Interviewer: What chemical problem does this site pose?

Designer: The target, a copper amine oxidase N-terminal domain-containing protein from Monoglobus pectinilyticus, offers strands and loops that mix hydrophobic side chains with polar and charged groups. A binder must cover the former while satisfying the latter. All structures and binding changes here are computed, not measured.

Interviewer: The target sequence is: MMLPMDEIYKYIGAKTIDWNNEYKSIAMEYNGNYIYMMLDNKGIIVNGESYDMGYPMTMIDDVAYVPLTAIEMTITQNVTWNGEQYRIDIN

The starting nanobody, numbered sequentially, is: EVQLVESGGGLVQPGGSLRLSCAASGFITRYTPVAWFRQAPGKEREFVAESLGGSYTFYGASVVGRFTMSRDDSKNTVYLQMNSLRAEDTAVYYCAANVFGRGGDILRYWGQGTLVTVSS

A model of the two together, with the target as the first chain:
């Protein structure tokens, strides 16, 4: 099952940190954890740990879609409480 | 194939500083995600810091404000500057790279680790 990424991640409460148009990649924060994915790649990174989503993030008519497994991994990996994490942006 | 080698670990007094290096052999770009983890004996591996492609760097709550991660892409090397070290920072520190492969897979590479001991 492929889901519209922006809508679904916004619905669960994730915050977009950055979308990189050069690499078609997205960085997001969810519940104190950092998520990273790249277009046409099956990988999802959650706080530096990589996982295989089974299906790549895919762009169709300028809309990014992710498999349901991406959402499951985002939620499952963010269930544990390990303290606050802080982002430092270098502009 | 990417290989990662950590260095710079050692014995340091509380309040002291160390700089760790993670030198990559093989292909890594400035946009390759690289992370530092640490593991103390009998404890689970802990996220320390991550550099995502471009300028974004993230830190675990236990090290924010004391550790700084940087990259030298011309040398394929990632650094972790550790300041104000505490006994709780004693651990083996690992770097890991998550390489987005052209075939659509993600490939994860680990270094062998470098020991940091903060003595009382």
């Amino acid at each position: 099952m492929m889901l519209p990424m922006d809508e679904i991640y916004k619905y669960i409460g994730a915050k977009t940190i950055d979308w990189n148009n050069e690499y078609k990649s997205i960085a997001m924060e969810y519940n104190g954890n950092y998520i990273y994915m790249m277009l046409d790649n099956k990988g999802i990174i959650v706080n530096g740990e990589s996982y295989d989503m089974g299906y790549p993030m895919t762009m169709i008519d300028d809309v990014a879609y992710v498999p349901l497994t991406a959402i499951e991994m985002t939620i499952t990996q963010n269930v544990t409480w390990n303290g606050e994490q802080y982002r430092i942006d270098i502009n | 194939e990417v290989q990662l080698v950590e260095s710079g670990g050692g014995l340091v007094q509380p309040g002291g500083s160390l700089r760790l290096s993670c030198a990559a052999s093989g292909f890594i770009t400035r946009y390759t995600p690289v992370a530092w983890f640490r593991q103390a004996p009998g404890k689970e591996r802990e996220f320390v810091a991550e550099s995502l492609g471009g300028s974004y760097t993230f830190y675990g709550a236990s090290v924010v404000g004391r550790f700084t991660m940087s990259r030298d892409d011309s040398k394929n090397t990632v650094y972790l500057q550790m300041n104000s070290l505490r006994a709780e920072d004693t651990a083996v520190y690992y770097c890991a790279a998550n390489v987005f492969g052209r075939g659509g897979d993600i490939l994860r590479y680990w270094g062998q680790g470098t020991l940091v001991t903060v003595s009382s």

What comes of the binder substitutions Asn98Trp, Gly101His and Ile106Ala?

Designer: Predicted affinity falls sharply, with no reliable pose. In CDR3, Asn98 normally hydrogen-bonds to the target's Gly48 backbone and Ser50, while Ile106 covers target Gly43, Ile45 and Ser50. Tryptophan may crowd that space and alanine underfill it.

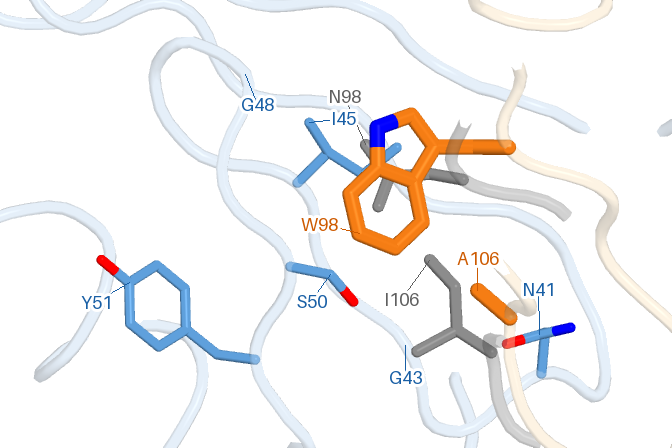
Asn98Trp and Ile106Ala near target Ile45, Gly48 and Ser50, with old side chains gray, new ones orange and target residues blue. The close-ups each come from a single predicted structure, whose polar contacts are dashed; only those that persist from model to model count as bonds in the text.

Interviewer: And Tyr56Lys, Asn98His and Ile106Thr?

Designer: This candidate is predicted to bind worse, and its placement is uncertain. Besides altering CDR3, it removes the CDR2 tyrosine that rests on target Ile17 and hydrogen-bonds to Asp18.

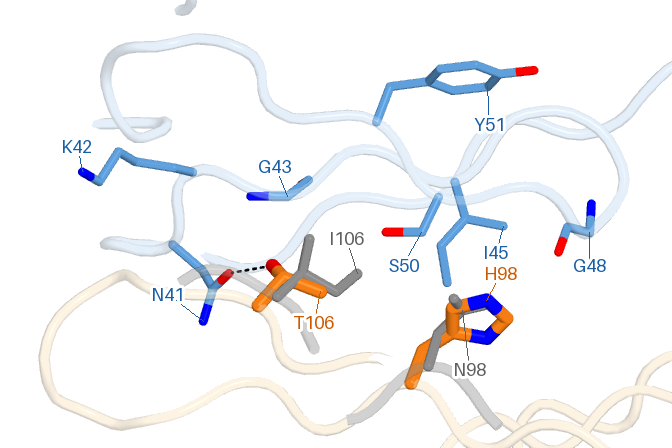
Ile106Thr and Asn98His near target Gly43, Ile45 and Ser50.

Interviewer: Asp105Gln alone?

Designer: It is predicted to be damaging. No pose is dependable, but neutral glutamine cannot keep aspartate's salt bridge to target Lys42, a plausible cause.

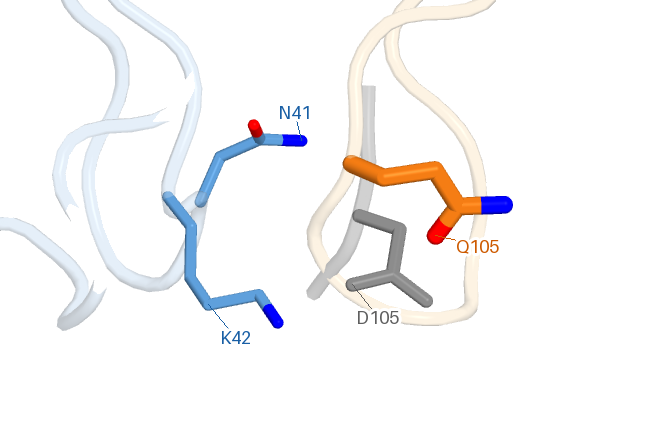
Asp105Gln beside target Asn41 and Lys42.

Interviewer: What about Gly101Leu?

Designer: Predicted affinity rises, making this the incumbent, the design to beat. Glycine only grazes target Asn41, whereas leucine's backbone hydrogen-bonds to it, and binder Phe100 reaches target Gly43. Replacing flexible glycine may steady CDR3.

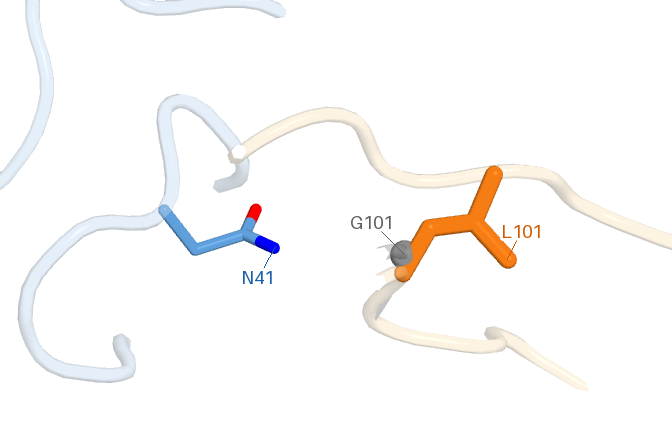
Gly101Leu beside target Asn41.

Interviewer: How does Arg108Asn compare?

Designer: It is predicted to bind far worse. Arginine's salt bridge to target Glu49 and bond to the Gly48 backbone give way to a bond with Ser50. Binder Asn98 loses its own bond to that serine and Leu101 its bond to target Asn41, suggesting a disturbed loop.

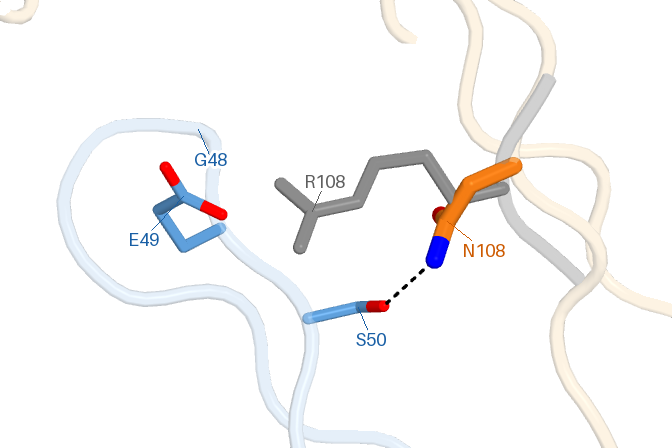
Arg108Asn near target Gly48, Glu49 and Ser50.

Interviewer: Take Tyr31His, Asn98Val, Phe100His and Asp105Gln.

Designer: Together they are predicted to be very damaging, with no trustworthy pose. Valine lacks Asn98's hydrogen-bonding amide, and polar histidine may suit target Tyr36, Met38 and Ile45 less than Phe100 does.

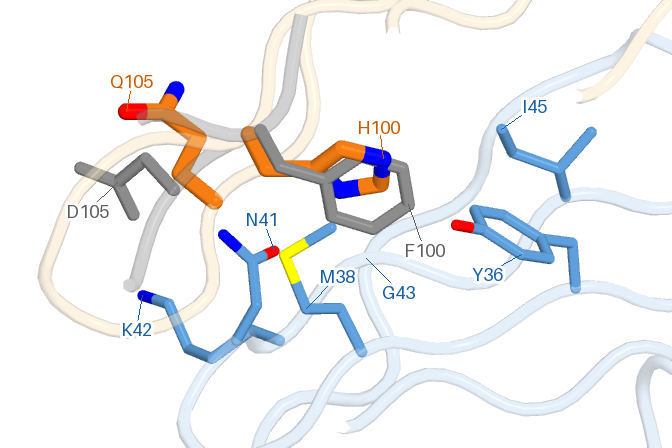
Phe100His and Asp105Gln, laid onto the incumbent's pose, near target Tyr36, Met38 and Lys42.

Interviewer: Leu52Gln, Asn98Asp, Phe100Leu and Ile106Val?

Designer: Predicted affinity falls steeply, and the arrangement is unresolved. Leu52's hydrophobic cover for target Tyr36 turns polar, two CDR3 side chains shrink, and aspartate cannot donate hydrogen bonds as asparagine does. Any could contribute.

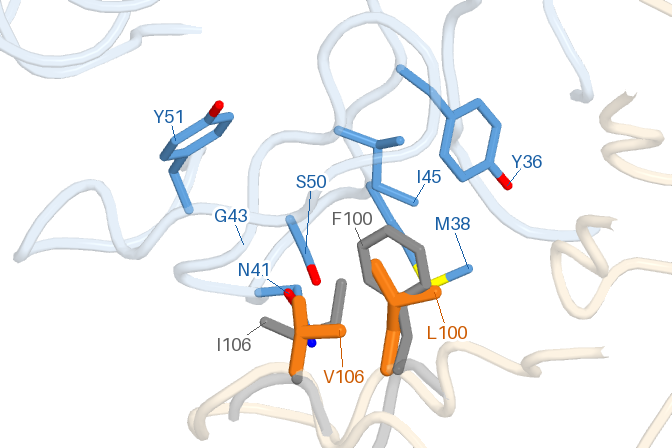
Phe100Leu and Ile106Val near target Tyr36, Met38 and Ile45.

Interviewer: What of Arg30Lys, Thr57Ile, Arg102Pro and Arg108Gln?

Designer: The candidate is predicted to bind better and becomes the incumbent. Gln108 gives up the salt bridge but still bonds to the target's Gly48 backbone and lies against Glu49. The other three make no lasting contact, while binder Ala35 and Glu50 settle against target Gly48. No single substitution can claim the gain.

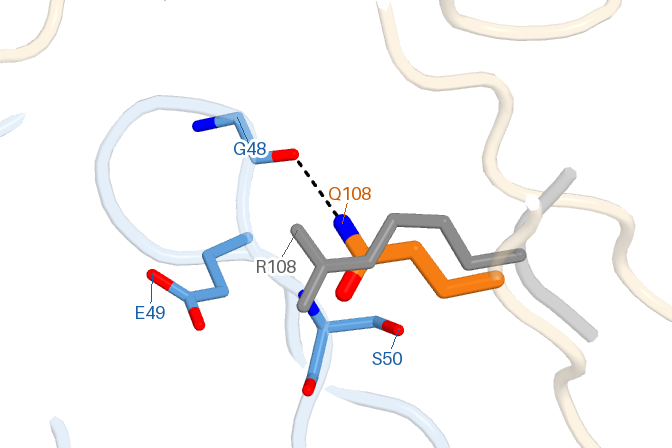
Arg108Gln near target Gly48, Glu49 and Ser50.

Interviewer: Phe100Tyr, Gly104Arg and Asp105Asn?

Designer: Predicted affinity falls a long way. Tyrosine keeps phenylalanine's partners and the backbone bonds persist, but the salt bridge to target Lys42 disappears. Arginine also brings positive charge near that lysine, which may compound the loss.

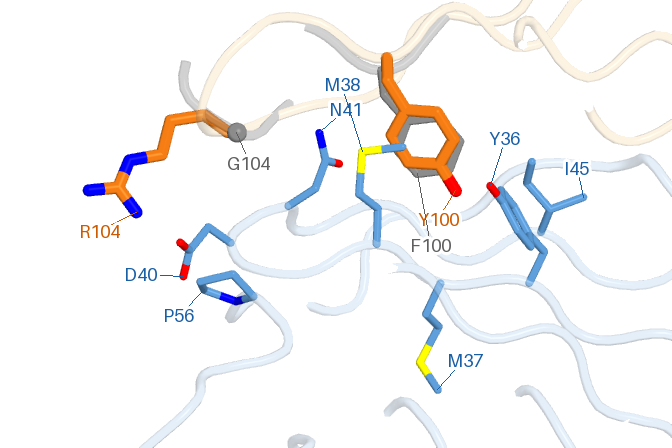
Phe100Tyr and Gly104Arg near target Tyr36, Met38 and Asn41.

Interviewer: Suppose Asn98Arg, Phe100Tyr, Gly104Thr and Ile106Phe.

Designer: That set is predicted to be severely damaging. Arg98 lacks the bond to target Ser50. Tyr100 leaves target Tyr36 and Ile45 and bonds to the Leu39 backbone, while Phe106 moves onto Tyr36 and Met38. The added bulk seems to rearrange the packing.

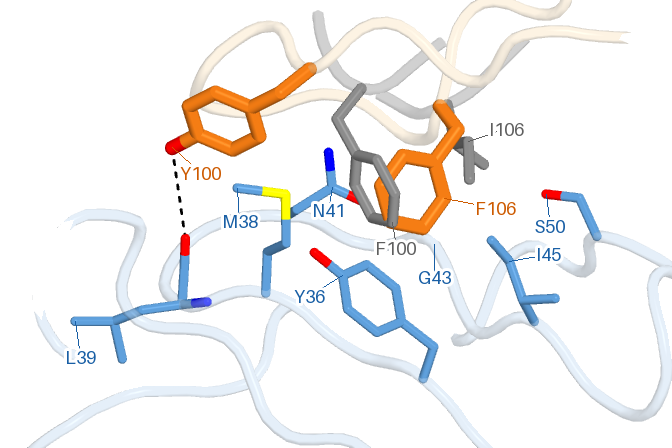
Ile106Phe and Phe100Tyr near target Tyr36, Met38 and Leu39.

Interviewer: And Glu50Ser, Tyr56Trp, Tyr59Val and Asp105Glu?

Designer: They are predicted to bind much worse. The new serine touches target Tyr34 instead of Gly48, and tryptophan keeps target Ile17 but loses Asp18. Glu105 retains the charge yet misses target Lys42, so side-chain length probably matters too.

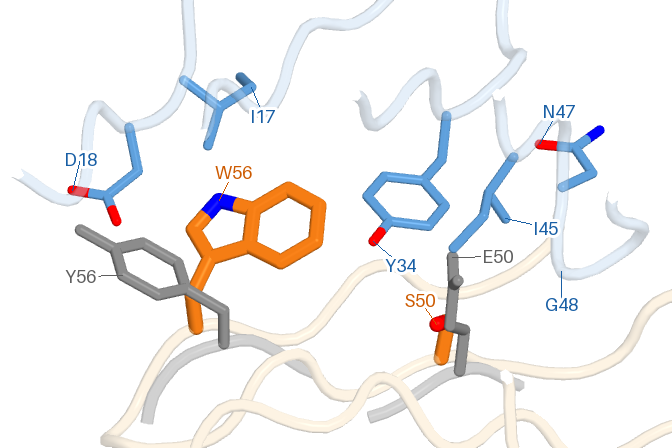
Tyr56Trp and Glu50Ser near target Ile17, Asp18, Tyr34 and Gly48.

Interviewer: Gly53Pro by itself?

Designer: It is predicted to be tolerated, with essentially no change, so the incumbent stays. Proline gives CDR2 a new contact with target Tyr36, and binder Glu50 bonds to the target's Gly48 backbone, but added contacts need not bring a gain.

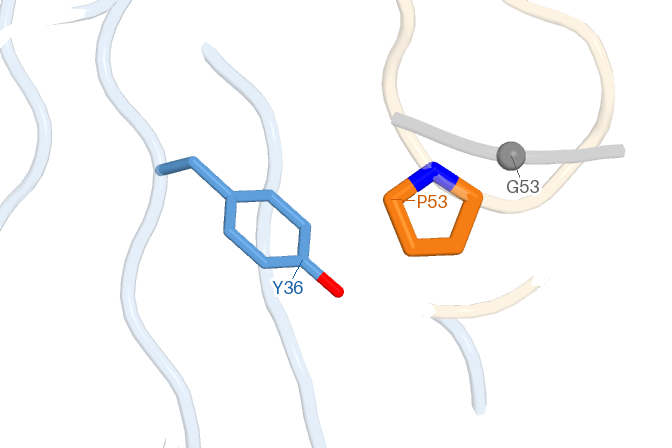
Gly53Pro beside target Tyr36.

Interviewer: How about Phe100Tyr, Leu101Lys, Gly104Tyr and Ile106Gln?

Designer: Predicted affinity falls heavily, and no convincing pose emerges. Polar glutamine is presumably a poor replacement for isoleucine over target Ile45, though the other changes cloud the cause.

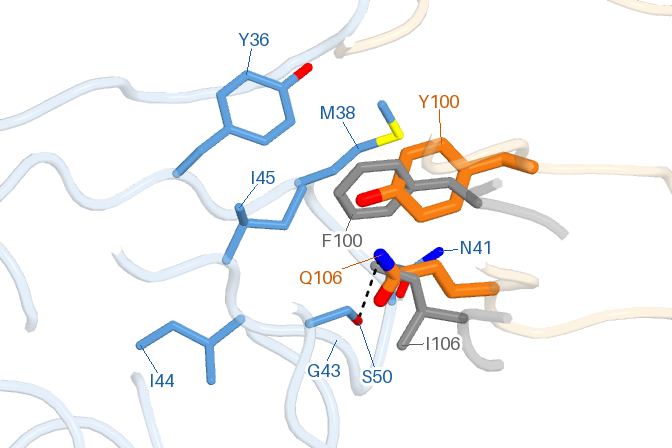
Phe100Tyr and Ile106Gln near target Met38, Gly43 and Ile45.

Interviewer: Glu50Thr, Gly104Glu and Gln108Tyr?

Designer: The combination is predicted to be highly damaging. Tyr108 preserves glutamine's contacts, but Thr50 only brushes target Gly48, and Glu104 loses the backbone bond to target Lys42. Glycine may allow a loop shape that other residues resist.

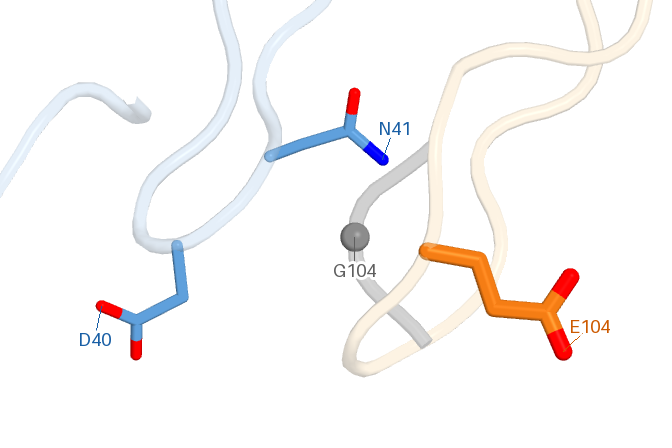
Gly104Glu near target Asp40 and Asn41.

Interviewer: What happens with Tyr31Gly, Gly53Pro and Gly103Asp?

Designer: Predicted affinity rises, and all three carry forward. In CDR1, ring packing against target Tyr23 gives way to a backbone hydrogen bond, and Pro53 now meets both target Tyr23 and Tyr36. Since proline alone makes little difference, removing the tyrosine may let it fit better. Asp103 has no stable contact but could contribute indirectly.

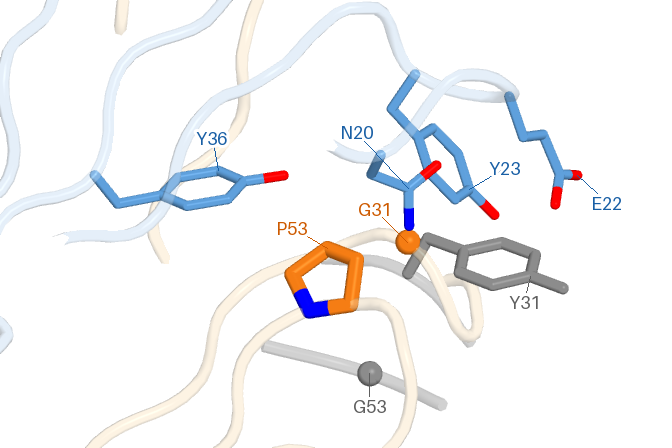
Tyr31Gly and Gly53Pro near target Tyr23 and Tyr36.

Interviewer: Thr29Asp, Pro102Arg and Gln108Glu?

Designer: Predicted affinity holds about level, and the incumbent remains. The first two positions stay clear of the target. Glu108 trades target Gly48 and Glu49 for hydrogen bonds to Ser50, apparently an even exchange.

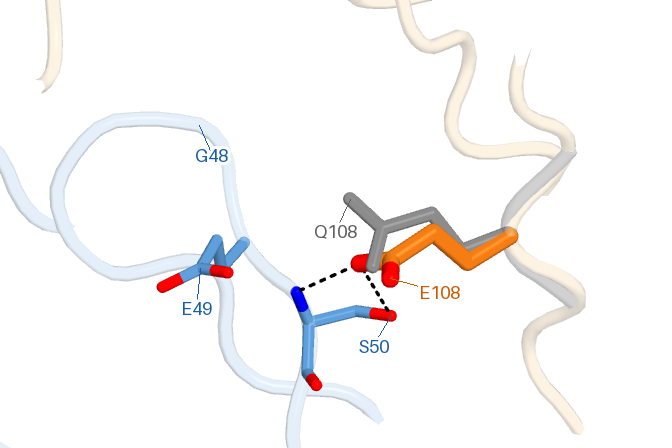
Gln108Glu near target Gly48, Glu49 and Ser50.

Interviewer: Consider Leu101Asp, Gly104Asn and Ile106Leu.

Designer: This candidate is predicted to bind far worse. Leu106 keeps isoleucine's partners and adds target Ile44, but Asn104 loses the backbone bond to target Asn41, and binder Asn98 lets go of target Ser50. Small shape changes may be enough to misalign those bonds.

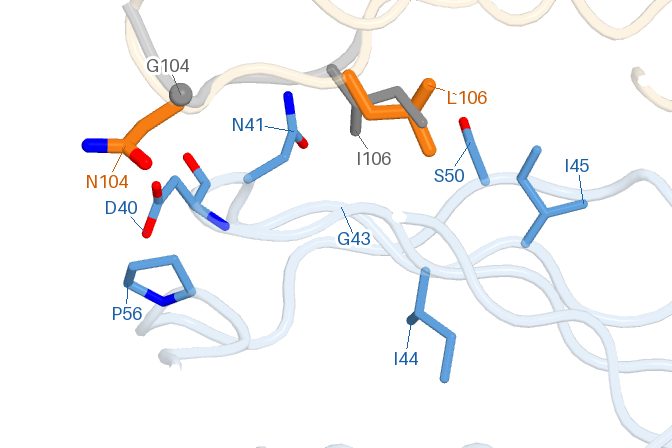
Ile106Leu and Gly104Asn near target Asn41, Ile44 and Ser50.

Interviewer: Pro53Asn, Tyr59Arg and Leu101Arg?

Designer: They are predicted to be tolerated, without displacing the incumbent. Asn53 hydrogen-bonds to target Tyr36 rather than packing there, and position 59 remains peripheral. Arg101 keeps the bond to target Asn41, which uses the binder's backbone and so needs no particular leucine contact.

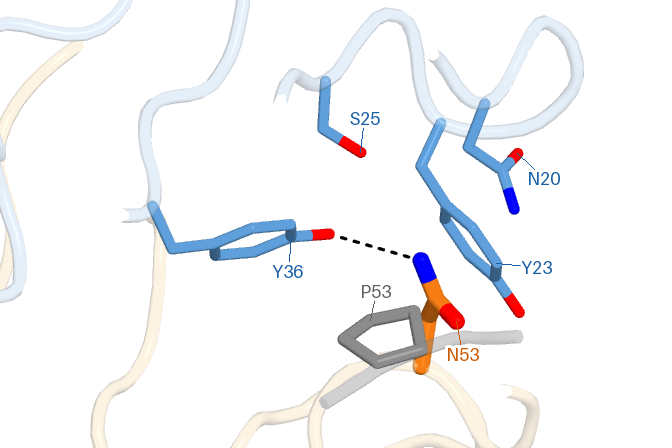
Pro53Asn near target Tyr23 and Tyr36.

Interviewer: And Phe100His, Leu101Ile and Ile106Ala?

Designer: Predicted affinity falls. Histidine loses target Tyr36 and Ile45, alanine no longer reaches Ile45, and Ile101 drops the bond to target Asn41. Binder Asn98 also loses target Ser50. Thinner hydrophobic cover is a likely contributor.

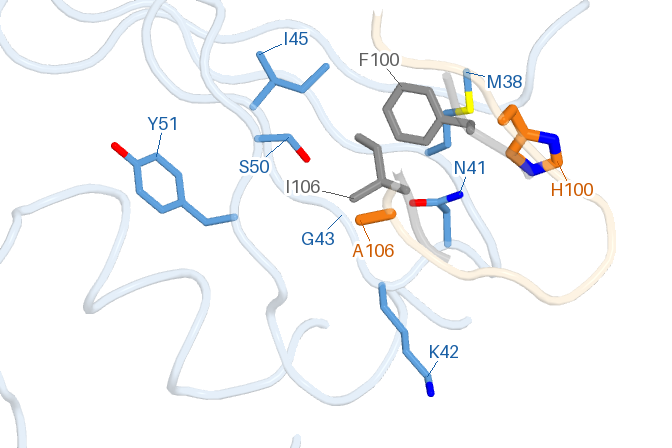
Phe100His and Ile106Ala near target Met38, Asn41 and Ile45.

Interviewer: Which design comes out best?

Designer: The one carrying Arg30Lys, Tyr31Gly, Gly53Pro, Thr57Ile, Gly101Leu, Arg102Pro, Gly103Asp and Arg108Gln. It is predicted to bind far better than the start, with a confidently modelled interface.

Its sequence is: EVQLVESGGGLVQPGGSLRLSCAASGFITKGTPVAWFRQAPGKEREFVAESLPGSYIFYGASVVGRFTMSRDDSKNTVYLQMNSLRAEDTAVYYCAANVFLPDGDILQYWGQGTLVTVSS

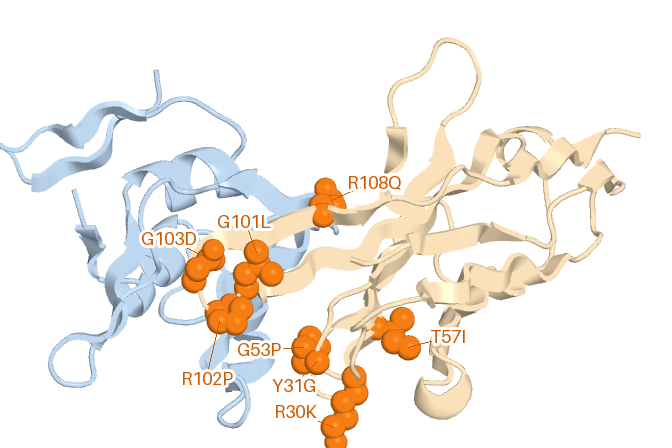
The final complex, with the target pale blue, the binder pale orange and side chains that differ from the start as orange spheres.

Interviewer: So what does this target want from a binder?

Designer: The predictions favor hydrophobic Phe100 and Ile106 over the target's Tyr36, Met38, Gly43 and Ile45, with Asn98's compact amide bonding to target Gly48 and Ser50. They favor Gly104 and short, acidic Asp105 against target Asn41 and Lys42, and Tyr56 against target Ile17 and Asp18. Most of those preferences are inferred from grouped substitutions.

Around that core, they favor leucine over glycine at binder position 101, with arginine tolerated, and Gly31 together with Pro53 near target Tyr23. Glutamine or glutamate serves at binder position 108, but asparagine is predicted to be damaging. Avoid neutralizing or lengthening Asp105, adding a side chain at 104, and making 98, 100 or 106 bulkier, smaller or chemically different.